A histidine sits on a helix of the target, a DegV family protein from Bacillota, within hydrogen-bonding reach of both a helix and a strand of an 82-residue minibinder. Nothing here comes from a binding experiment: every structure and every effect is a prediction.

Target sequence: MLCFTISSGLSGTYQAACLGKEISNTNVTVFDTLGGSLGHGLQILKAVELASQGWRLEDIIQELEKIRDKMNILILLDTIENVVKGGRLSKFQGSVAKILNIKVILEGVNGKIEVLEKIRGNKRFFKRALDILGERKTDFSETVIGITHTGNFEDVEFLKTEIQKRYDPQEIIVNYMGATMGTYAGKGGIIVSFY

Starting binder: LRAAIAKLASGDADPEEYIADARPVSKSEFDPANPDPDELLILSLAGDDPSAHPNGYQLYVRVKDGKVRAYIVKDGETWELR

That histidine is the target's His40, and it bonds with the binder's Ser44 and the backbone of its Ala9. Nearby, the binder's first strand pairs backbone to backbone with target Leu2, Phe4 and Ile6. Binder Ile5, Ile42, Val61 and Val68 gather around target Val48, farther along the histidine's helix. Each step below edits the parent sequence, meaning the best design so far.

## Step 1: An aromatic ring at position 63

What does Val63→Phe do in the binder's second strand? It ranks worse, and the parent sequence keeps valine. Valine rests against target Ala51 and Ser52, and phenylalanine touches both while also reaching Val48. The binder's first helix shifts its contacts, however: Ile5 trades target Val48 for Leu45, and Arg2 loses its salt bridge to target Glu49. The ring may be crowding a surface that other side chains already cover.

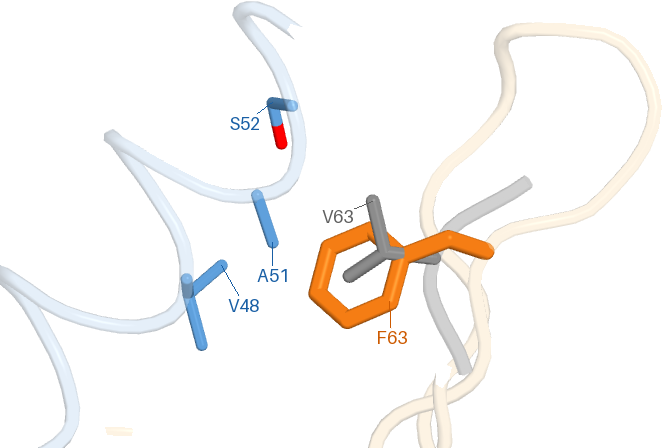
Val63→Phe, with the old side chain in gray, the new one in orange, and target Val48, Ala51 and Ser52 in blue. These views use one predicted model apiece and draw its polar contacts as dashes; the text counts only contacts that most of the models share.

## Step 2: A charge on the second helix

How does Glu17→Ala fare? The ranking hardly moves, and the edit is not kept. Neither side chain has a lasting contact with the target, which may explain the indifference. Hydrogen bonds from binder Gly47 and Asp48 to target Thr13 and Ser11 drop out of the model at no evident cost.

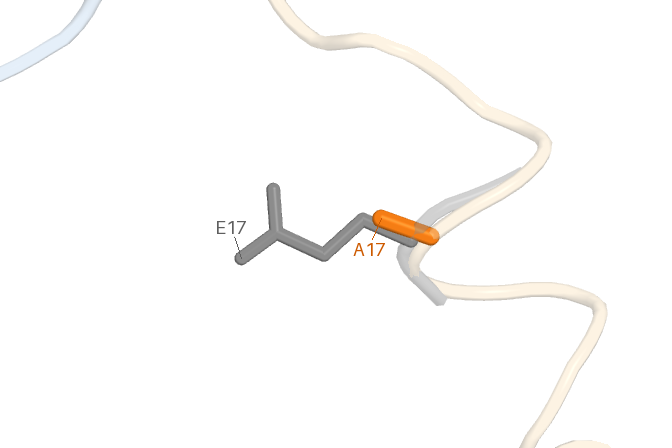
Glu17→Ala, with no target residue near enough to be drawn.

## Step 3: Methionine at position 45

Does Leu45→Met, in the binder's first strand, change the predicted affinity? Not appreciably, so leucine stays. Leucine lies against target Cys3, Thr5 and Thr13, and the longer, more flexible methionine adds Ala17. Both make the same backbone hydrogen bonds to target Phe4 and Ile6, which probably matter more than the extra reach.

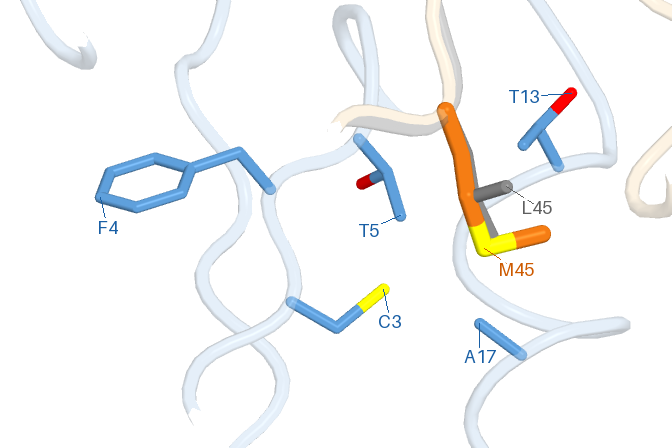
Leu45→Met beside target Cys3, Phe4, Thr5, Thr13 and Ala17.

## Step 4: One more carbon at position 61

What about Val61→Ile in the second strand? The calculation has no real preference, and valine remains. Both branched, nonpolar side chains lean on target Val48, and the added carbon finds no new partner.

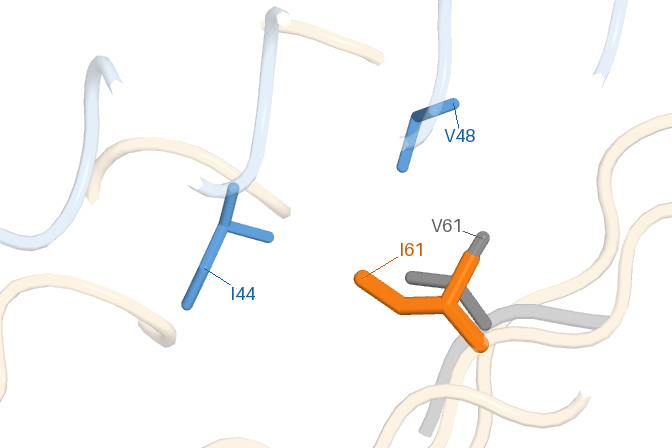
Val61→Ile next to target Ile44 and Val48.

## Step 5: Serine at position 40

What follows from Leu40→Ser in the first strand? Predicted affinity is lower, so the edit is dropped. Leucine only grazes target Leu2, Ala51, Leu57 and Ile60, but together these form a nonpolar patch. Small, polar serine keeps just a faint touch on Ala51, and binder Ile5 loses its contact with target Val48. Even loose hydrophobic cover appears to be worth having here.

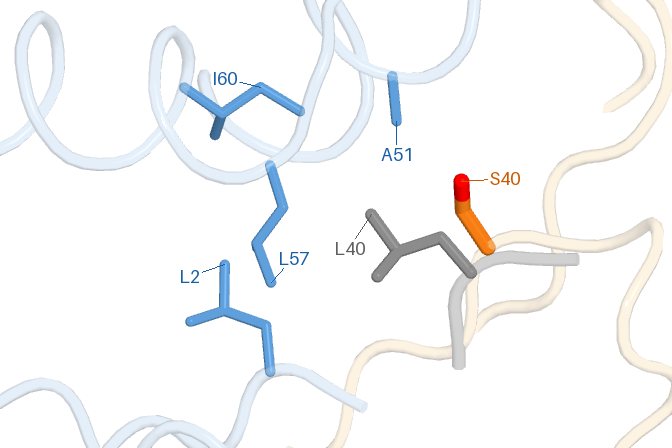
Leu40→Ser among target Leu2, Ala51, Leu57 and Ile60.

## Step 6: Moving a branch at position 45

Does the binder edit Leu45→Ile make a difference? It ranks about level with the parent sequence, which stands. Isoleucine branches closer to the backbone and gives up target Thr5, while retaining Cys3, Thr13 and the strand pairing. Taken with methionine, this suggests that the position accepts several nonpolar shapes.

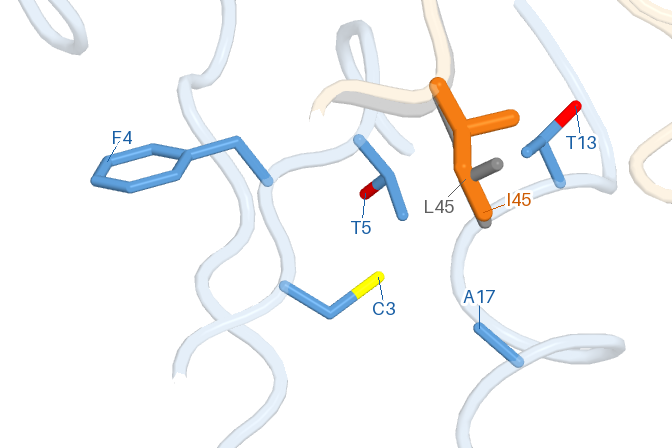
Leu45→Ile with target Cys3, Phe4, Thr5, Thr13 and Ala17.

## Step 7: Arginine in a loop

What happens with Gly66→Arg, between the second and third strands? It is expected neither to help nor to hurt, and is not carried forward. Glycine just brushes target Ser52, whereas arginine lies along Ser52, Gln53 and Gly54. It forms no salt bridge there, and the added contact may only repay the cost of restraining a long side chain.

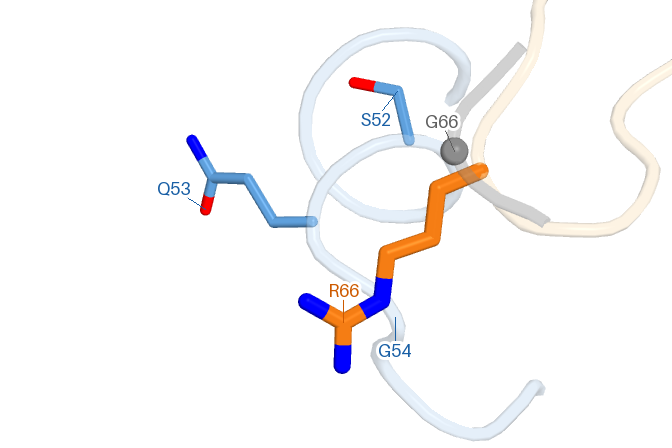
Gly66→Arg near target Ser52, Gln53 and Gly54.

## Step 8: Alanine at position 7

Where does Lys7→Ala, in the first helix, land in the ranking? About where the parent sequence does, so lysine stays. Lysine stretches across target Ile173 and Asn175, while alanine scarcely reaches Asn175. That packing seems to contribute little overall.

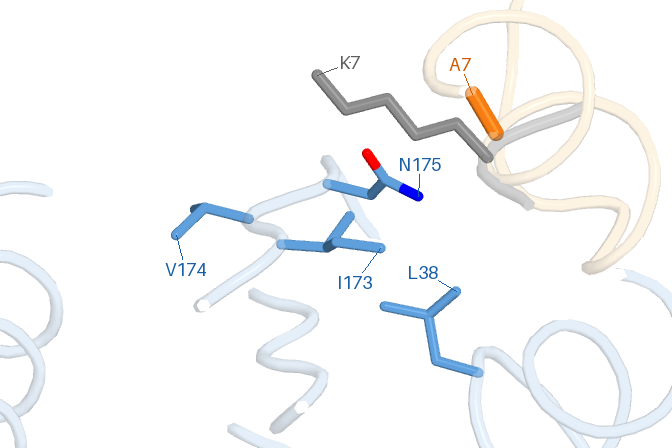
Lys7→Ala facing target Leu38, Ile173, Val174 and Asn175.

## Step 9: Glycine at position 5

How does the same helix take Ile5→Gly? The edit is disfavored by the calculation and set aside. Isoleucine sits against target Val48, whereas glycine has no stable contact, and the salt bridge from binder Arg2 to target Glu49 also goes. Lost nonpolar packing is a likely cause, perhaps compounded by glycine's tendency to loosen helices.

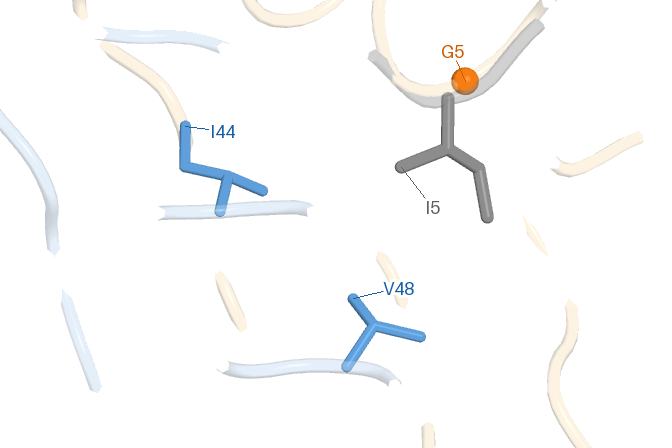
Ile5→Gly opposite target Ile44 and Val48.

## Step 10: Alanine at position 63

What is the effect of Val63→Ala in the second strand? It is expected to hurt, and valine is retained. Alanine still meets target Ala51 and Ser52, and binder Leu40 and Gly66 even gain contacts with target Leu57 and Ser52, so the contacts alone do not explain the result. Since phenylalanine also ranks worse, valine may be close to the size this spot accommodates.

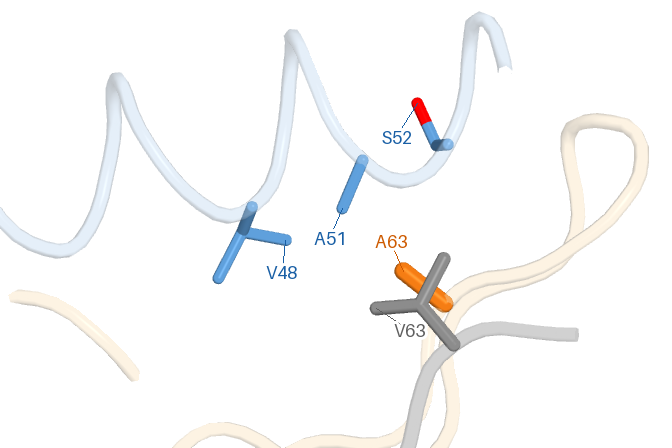
Val63→Ala alongside target Val48, Ala51 and Ser52.

## Step 11: Proline after the first strand

What does the loop edit Ala46→Pro do? Predicted affinity is higher, and this design becomes the parent sequence. Alanine only skims target Ile6 and His40, but proline's ring settles against His40. Binder Asp12 also picks up target Tyr176, though that happens in steps with no gain too. Proline plausibly helps by covering the histidine and by stiffening the backbone where it leaves the paired strand.

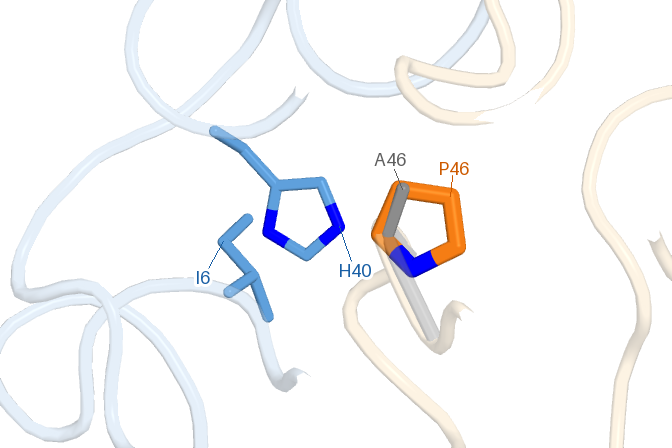
Ala46→Pro beside target Ile6 and His40.

## Step 12: Tryptophan at position 5

With Pro46 in place, how does Ile5→Trp compare? It ranks worse, so isoleucine stays in the first helix. Tryptophan keeps target Val48 and adds target Leu45, but binder Arg2 and Lys7 lose their contacts with target Glu49 and Ile173. Those losses also accompany the neutral Val61→Ile, so an awkward fit of the bulky ring may be the better explanation.

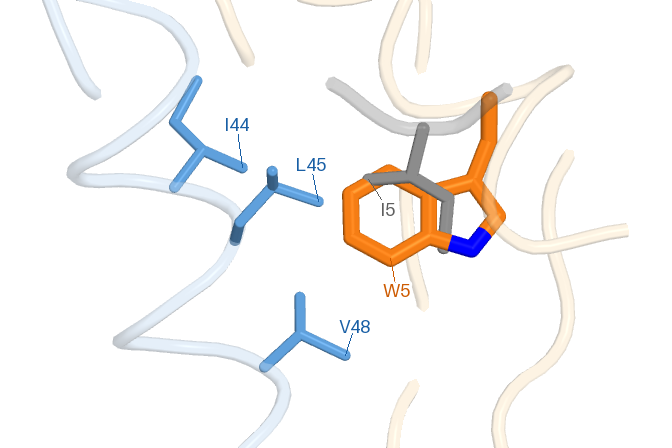
Ile5→Trp with target Ile44, Leu45 and Val48.

## Step 13: Phenylalanine at position 12

What comes of Asp12→Phe, in the loop after the first helix? Predicted affinity is essentially unchanged, and aspartate remains. In the current parent sequence, it hydrogen-bonds to target Ser37 and the backbone of Gly178, and touches Asn175, Tyr176 and Met177. Phenylalanine instead nestles against target Met177 and Met181. Nonpolar packing may roughly make up for the lost hydrogen bonds.

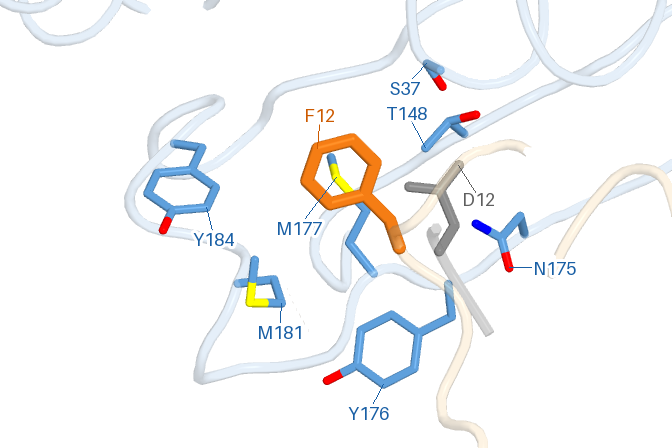
Asp12→Phe amid target residues including Ser37, Asn175, Tyr176, Met177 and Met181.

## Step 14: Methionine next to proline

Does Leu45→Met behave differently now that its binder neighbor is Pro46? No, it again ranks about the same and is not adopted. Methionine matches leucine's contacts with target Cys3, Thr5 and Thr13 and preserves the backbone bonds to Phe4 and Ile6, apparently leaving little to choose between them.

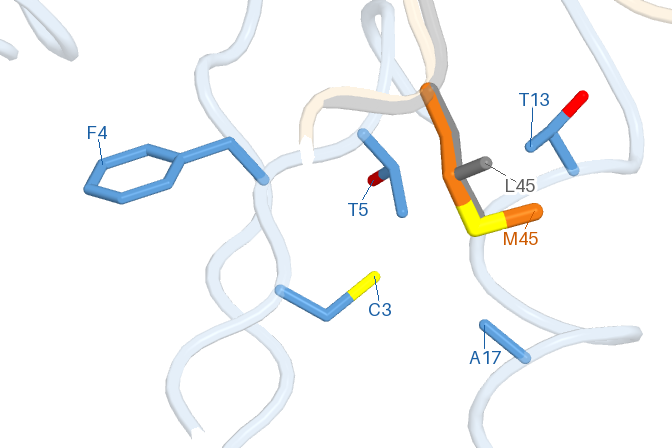
Leu45→Met shown with target Cys3, Phe4, Thr5, Thr13 and Ala17.

## Step 15: Glutamine at the N-terminus

And Leu1→Gln, at the very start of the binder? It is favored by the calculation and joins the parent sequence. Neither residue holds a contact with the target, so the interface offers no explanation. A polar side chain may simply suit a chain end that is likely to face water.

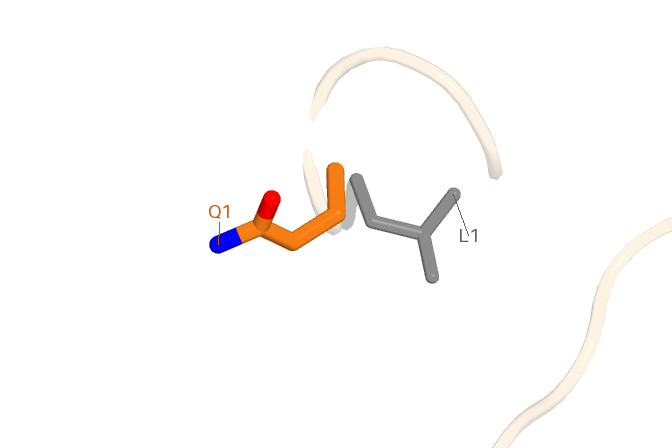
Leu1→Gln, with no target residue close enough to appear.

## What this target wants

The best design carries Leu1→Gln + Ala46→Pro. It ranks far better than the starting binder, and its interface is predicted with confidence.

Final binder: QRAAIAKLASGDADPEEYIADARPVSKSEFDPANPDPDELLILSLPGDDPSAHPNGYQLYVRVKDGKVRAYIVKDGETWELR

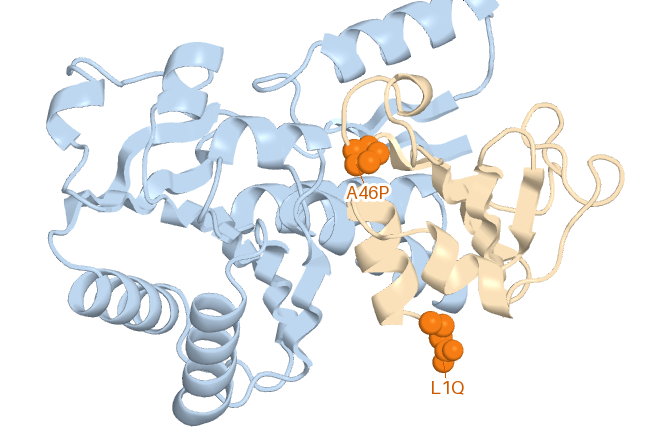
The whole final complex, with the target in pale blue, the binder in pale orange, and the side chains that differ from the start as orange spheres.

The predictions favor a binder whose Leu41, Leu43 and Leu45 pair through the backbone with target Leu2, Phe4 and Ile6, although no step tests removing that pairing. Leucine, methionine and isoleucine serve about equally at binder position 45. Target His40 is met by a hydrogen bond from binder Ser44 and by proline at position 46, which is preferred to alanine.

Around target Val48 and Ala51, the calculation favors medium-sized aliphatic side chains on the binder: isoleucine at 5, leucine at 40, valine or isoleucine at 61, and valine at 63. Away from the interface, it prefers glutamine to leucine at position 1, while the edits tried at 7, 12, 17 and 66 make little difference.

The changes to avoid, by these predictions, are shrinking binder positions 5 and 63, filling them with large aromatic rings, or putting a small polar residue at 40. On this surface, a side chain's fit appears to matter more than how many target residues it reaches.